Substitutions in a minibinder against a Diabrotica saposin B-type protein

A lysine stood out at the edge of the site, beside a hydrophobic strip on an otherwise largely acidic surface. It belonged to the target, a saposin B-type domain-containing protein from Diabrotica, which a 91-residue minibinder faced with two helices. All structures and binding outcomes here were computational estimates, and none was measured.

Target sequence: MGLTVFAKRTTEPEPTDEPEPEPEFDCDNCIIFTTVFKDLVEDGIPLDEIERKADTLCAVLPDYSIEYCEHNLLPKVDIIYDQLQDHTPEEVCENLELC

Starting binder: HNLKRKIFRKIVRMLLRILRRKKERLFRSYIKKFIPIVRGLFRPPDEGELSEAEARRHRALIKQLRKDRNNFERQYKAIMNEMAALNRLLQ

Predicted starting complex, target first:
């Protein structure tokens, strides 16, 4: 029974069935966006300035991701700003269900 | 019969992990290049138009941003294509 698959066992905690979401670009793009965004927040840029120039934030993303940014991230800039006060970019992106 | 297949799939998953780490390093390197460019573009509003020197600097920052973004996109697509090929081997 116990000698079925391998002569050795690996102890790595490999995920086996985790569904890999199609929006893997969304997680990656979210991390880029929110990391740059958090730097602006820490630099003291006020939210109204960020909102005024929000398309500049989307310009940091690859060309294939700009439409996603405009439709999914720019409408949530105020939410992302508030969360970045006490969350990491990774946590924000998890809260947005993009990671 | 199934032992060779199981070893093969484990190797493929290991290669996928290596590619994911390479993608993560690419992202960190890209973000590090981007932050100073974005800060230069997001300076606080001033009371008037940009001086000619400031306008030149602004245009240069945008050009550098687009160059770095295009380079990142090429490297990212290459990694994603390799990962897709490896994932097809697991199907």
């Amino acid at each position: 029974m116990g000698l079925t698959v391998f002569a050795k066992r690996t102890t790595e905690p490999e995920p086996t069935d985790e569904p890999e979401p199609e929006p893997e670009f969304d997680c990656d793009n979210c991390i880029i966006f929110t990391t740059v965004f958090k730097d602006l927040v820490e630099d003291g840029i006020p939210l109204d300035e960020i909102e005024r120039k929000a398309d500049t934030l989307c310009a940091v993303l690859p060309d294939y991701s700009i439409e996603y940014c405009e439709h999914n991230l720019l409408p949530k800039v105020d939410i992302i700003y508030d969360q970045l006060q006490d969350h990491t970019p990774e946590e924000v992106c998890e809260n947005l269900e993009l990671c | 019969h199934n032992l060779k297949r199981k070893i093969f799939r484990k190797i493929v998953r290991m290669l996928l992990r290596i590619l994911r780490r390479k993608k993560e390093r690419l992202f960190r390197s890209y973000i590090k290049k981007f932050i100073p460019i974005v800060r230069g573009l997001f300076r606080p509003p001033d009371e008037g138009e940009l001086s000619e020197a400031e306008a030149r600097r602004h245009r240069a920052l945008i050009k550098q941003l687009r160059k770095d973004r295009n380079n990142f996109e090429r490297q990212y697509k290459a990694i994603m294509n390799e990962m897709a090929a490896l994932n097809r081997l697991l199907q």

Each step altered the parent sequence, meaning the best binder up to that point.

Step 1 combined F42V and L65V, and predicted affinity fell. Binder F42, on helix 1, had nestled among target L40, I45, I50, K53, T56 and L57, while L65 on helix 2 grazed target A59 and V60. Both substitutions removed hydrophobic bulk, but the variant could not be placed reliably, and neither could be blamed alone.

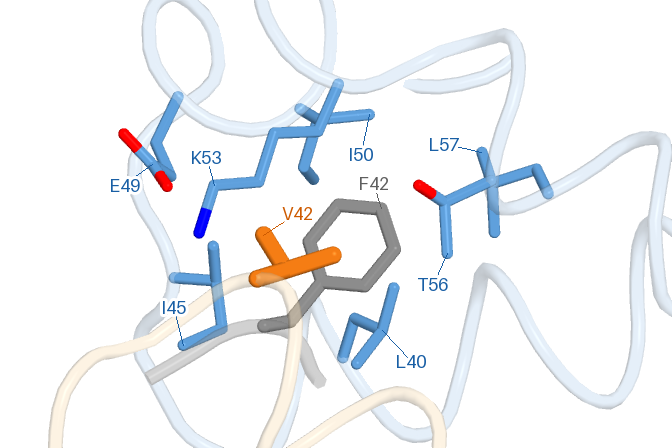
F42V overlaid on the parent pose near target L40, I45, E49, I50, K53, T56 and L57, with the old side chain gray, the new orange and target residues blue. Dashes in these pictures mark polar contacts in a single prediction; a bond that most other predictions lack is treated as absent in the text.

Step 2, M83Y on helix 2, left the ranking about the same. The methionine had only brushed target E24, suggesting a peripheral position, although the variant's binding geometry was uncertain. The parent sequence stayed.

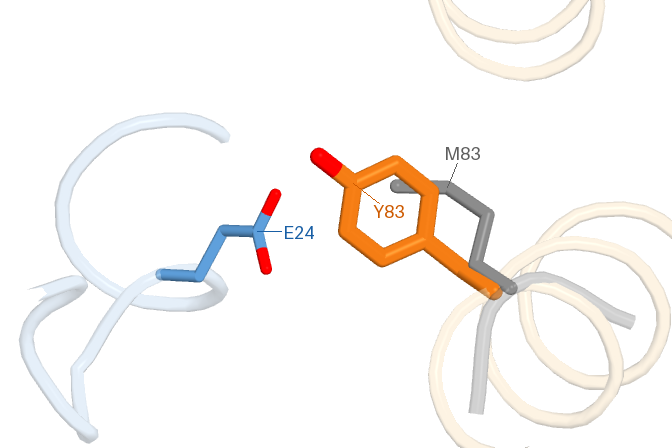
M83Y overlaid on the parent pose near target E24.

Step 3 paired R43H with K77M and ranked better, so both were kept. On helix 1, histidine replaced a glancing contact with target K53 by a hydrogen bond to target D43. On helix 2, the lysine had rested on target Y64, whereas methionine found no consistent partner. Binder Y30 and E73 lost packing against target I32 and P62, respectively. The new hydrogen bond may have helped, but the substitutions were not tested separately.

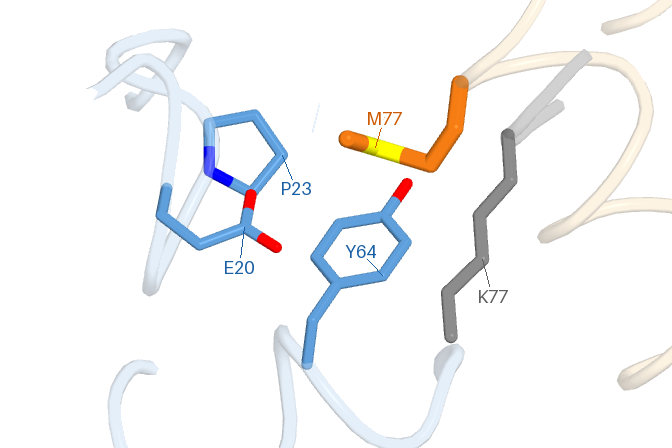
K77M with target E20, P23 and Y64.

Step 4, K23E with F72I, underperformed in silico. Binder K23 on helix 1 had formed a salt bridge with target D28, and F72 on helix 2 had lain against target I32 and P62. Charge repulsion and loss of the ring were both plausible costs, but no dependable pose emerged to distinguish them.

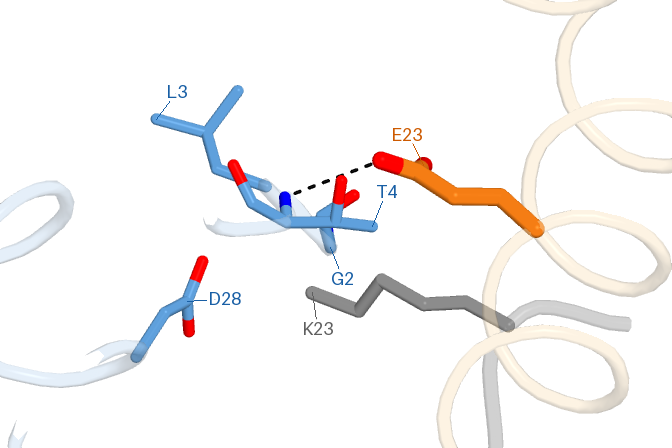
K23E with target G2, L3, T4 and D28.

With K23A in step 5, predicted affinity fell sharply. Alanine could not pair with target D28, and the binder's placement was again uncertain. This suggested that the lysine mattered, though charge alone did not explain why the preceding variant, with glutamate here, suffered less.

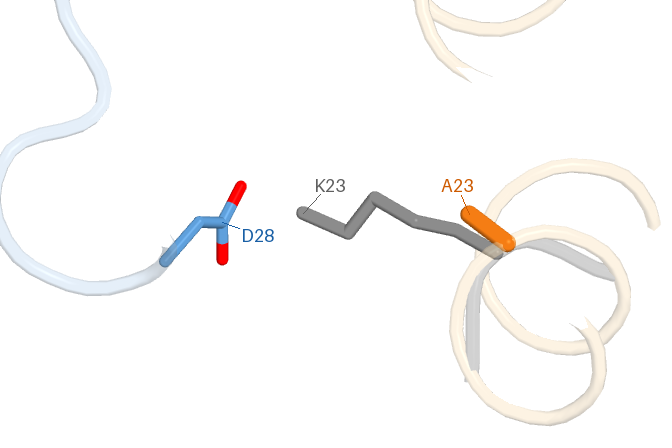
K23A overlaid on the parent pose near target D28.

Step 6 introduced M80T on helix 2, and the predicted effect was negative. The methionine's faint contact with target F25 did not explain this, and the variant had no trustworthy pose. Threonine's weaker preference for helices may have contributed.

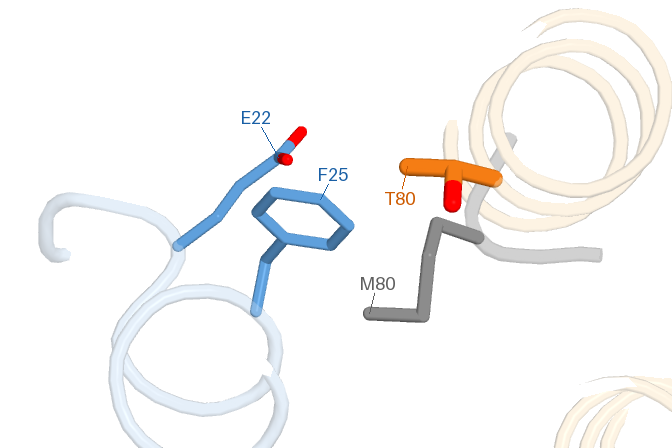
M80T with target E22 and F25.

Step 7, F27I on helix 1, ranked far better and became the parent sequence. Isoleucine met target D28 and I32, just as phenylalanine had. Elsewhere, binder I31 gained target I32, binder E73 regained target P62, and binder F42 lost target L57. The smaller side chain perhaps let the helices settle more snugly around target I32.

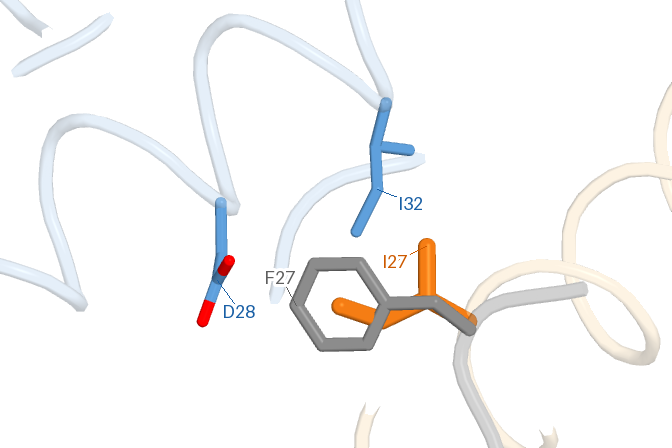
F27I with target D28 and I32.

In step 8, P44L in the binder's loop raised predicted affinity greatly and was carried forward. Proline had scarcely reached target K53, whereas leucine made a backbone hydrogen bond with it. Binder F34, I35 and R39 gained packing against target I32, V36 and D43, respectively, while binder Y30 and R69 lost hydrogen bonds to the target backbone. Releasing proline's constraint on the loop probably mattered more than leucine's side chain.

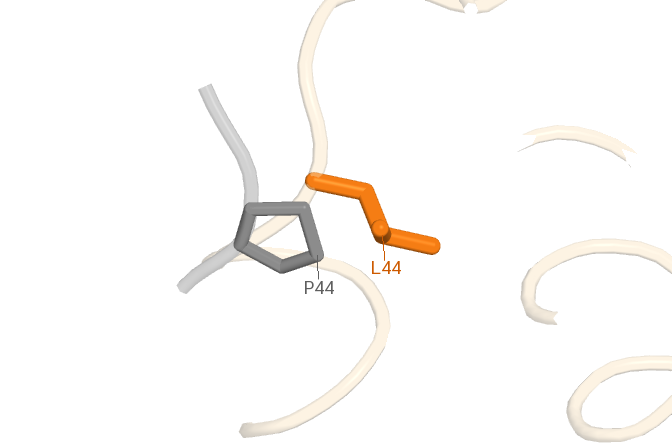
P44L, with no target residue near enough to draw.

Step 9, I31L on helix 1, was predicted to be harmless but offered no gain and was not kept. Both isomers lay against target I32 and T35, which apparently accepted either branching pattern.

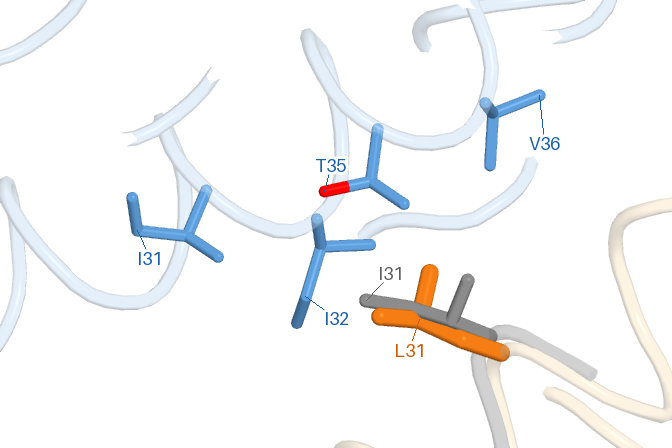
Binder I31L with target I31, I32, T35 and V36.

Step 10, F42D, was predicted to be very harmful. Aspartate formed a salt bridge with target K53, but sat near the like charge of target E49 and gave up the ring's packing, including that against target L40 and I50. Binder Y30 gained contacts, while binder F34 lost target I32, and binder I35 and V38 lost target V36. The ion pair seemingly could not pay for putting a charge into a partly hydrophobic pocket.

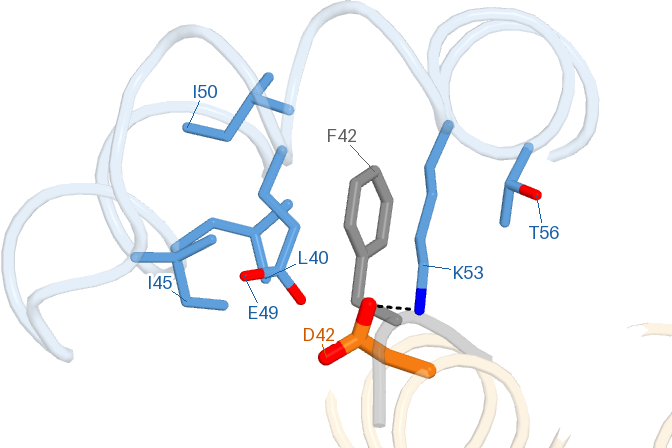
F42D with target L40, I45, E49, I50, K53 and T56.

Step 11, F34I on helix 1, outperformed the parent sequence in silico and replaced it. The side chain kept target V60 and traded target I32 for V36. Binder Y30 recovered target I32 and its hydrogen bond to the V60 backbone, and binder M77 reached target P23, although binder I35 lost target V36. A compact aliphatic group may have fitted between the two valines better than a ring.

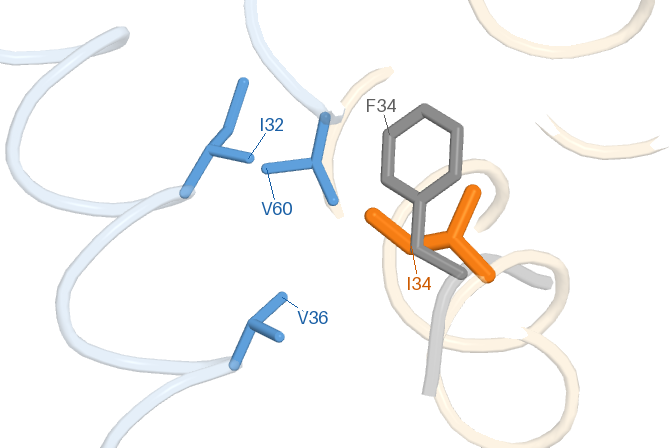
F34I with target I32, V36 and V60.

After E73Q on helix 2 in step 12, predicted affinity was essentially unchanged. Glutamine retained contact with target P62 and the hydrogen bond to the D63 backbone but lost target Y64, while binder R69 gained a hydrogen bond to the backbone of target L61. Removing a negative charge beside an aspartate brought no evident benefit, so glutamate stayed.

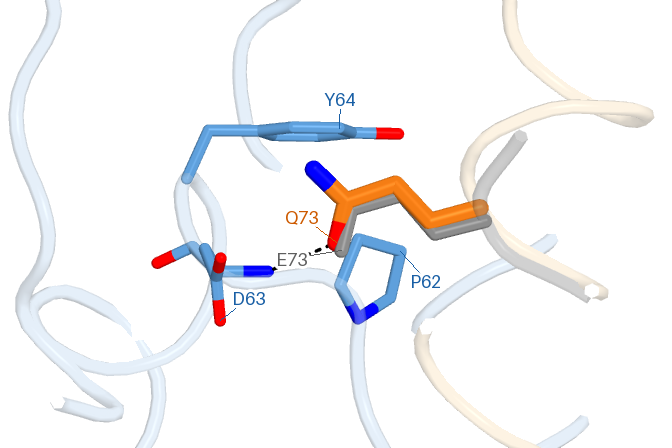
E73Q with target P62, D63 and Y64.

Step 13, D46E in the loop, ranked level with the parent sequence and was set aside. Aspartate had formed salt bridges with target R52 and K53, and the longer glutamate kept only R52. The bridge to K53 therefore looked dispensable.

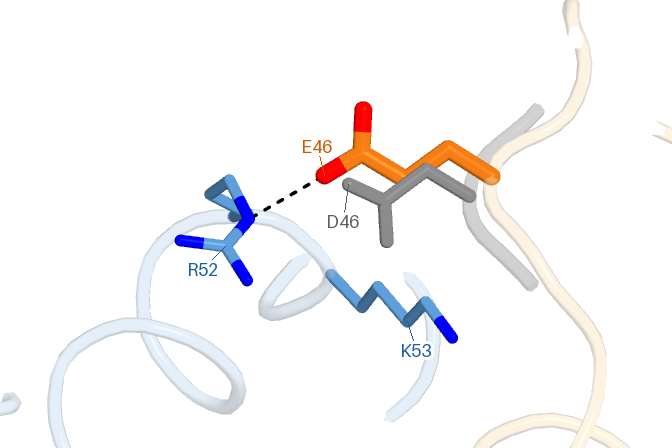
D46E with target R52 and K53.

Step 14 combined E24K with E73Q, and the predicted effect was neutral. Binder position 24, on helix 1, had no lasting target contact with either charge. Glutamine added a hydrogen bond to target D63, and binder R69 again bonded to the backbone of target L61, but binder M77 lost target P23. Neither substitution was retained.

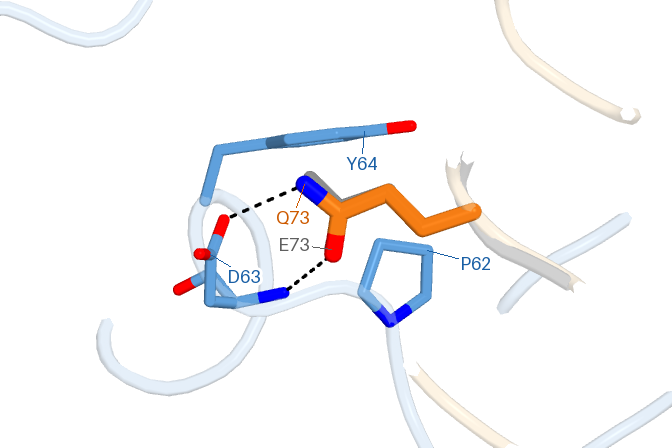
E73Q with target P62, D63 and Y64.

Step 15, R39P on helix 1, ranked far worse. Arginine had formed salt bridges with target D39 and D43, whereas proline merely leaned on target L40. Binder H43, D46 and Y76 also lost polar links to target D43, K53 and D26, respectively, and new bridges from binder R20 and K23 to target E24 did not compensate. Lost charge pairing and proline's distortion of the helix could both have contributed.

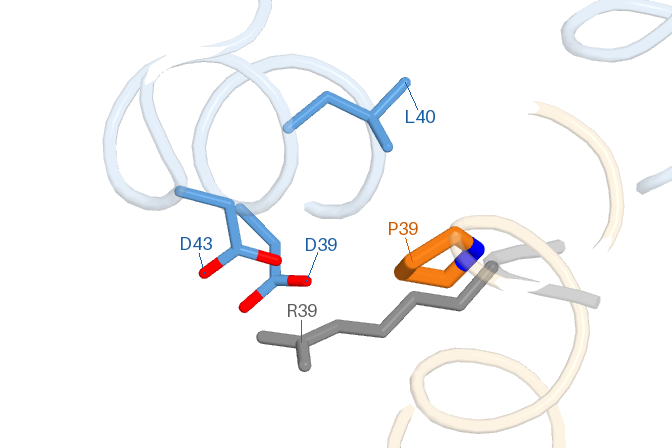
R39P with target D39, L40 and D43.

Step 16 made F42V alone, and predicted affinity held about steady. Valine kept target L40, I45 and the backbone hydrogen bond with K53, while binder V38 took up contact with target T56. Set against the aspartate result, this suggested that hydrophobic character mattered more than size. It also cast suspicion on L65V in step 1, though the parent sequence had changed since then. Phenylalanine stayed.

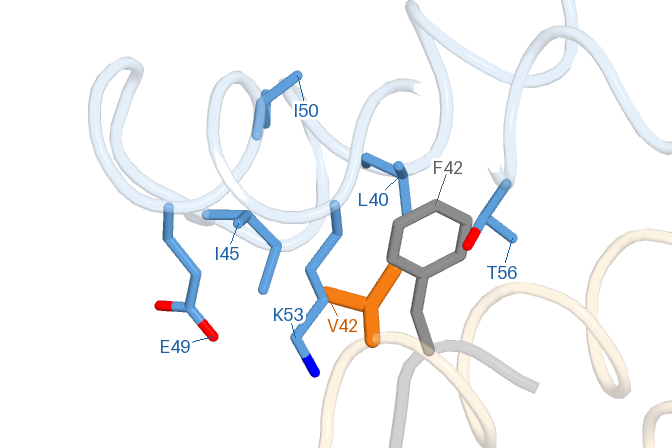
F42V with target L40, I45, E49, I50, K53 and T56.

Step 17, Y76F on helix 2, made no real difference in silico and was not adopted. Removing the hydroxyl cost hydrogen bonds to target D26 and D28, but the ring still rested against D28. Those bonds perhaps offered little over bonds to water.

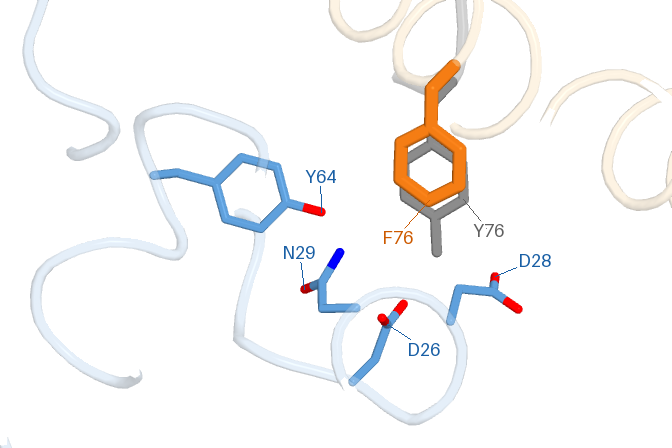
Y76F with target D26, D28, N29 and Y64.

The best design overall came from step 11. It carried F27I, F34I, R43H, P44L and K77M, ranked far better than the start, and had a confidently predicted interface.

Final binder: HNLKRKIFRKIVRMLLRILRRKKERLIRSYIKKIIPIVRGLFHLPDEGELSEAEARRHRALIKQLRKDRNNFERQYMAIMNEMAALNRLLQ

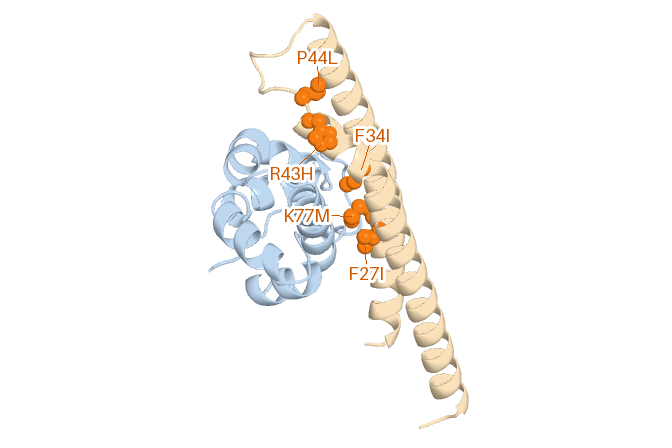
The final complex, with the target pale blue, the binder pale orange and side chains that differ from the start as orange spheres.

The predictions favored a binder that laid a hydrophobic face of helix 1 along target I32, V36, L40 and V60. Isoleucine was preferred to phenylalanine at binder positions 27 and 34, position 31 accepted isoleucine or leucine, and position 42 accepted phenylalanine or valine. Positive side chains flanked this face, with binder K23 meeting target D28 and binder R39 meeting target D39 and D43. Leucine was preferred to proline at loop position 44, beside target K53, and binder H43 and M77 were favored as a pair.

On helix 2, binder L65 and F72 covered the target surface around V60 and P62, though neither was tested alone, while positions 73 and 76 tolerated conservative substitutions. The changes to avoid, according to the predictions, were removing the binder's lysine at 23 and introducing proline at 39, aspartate at 42 or threonine at 80.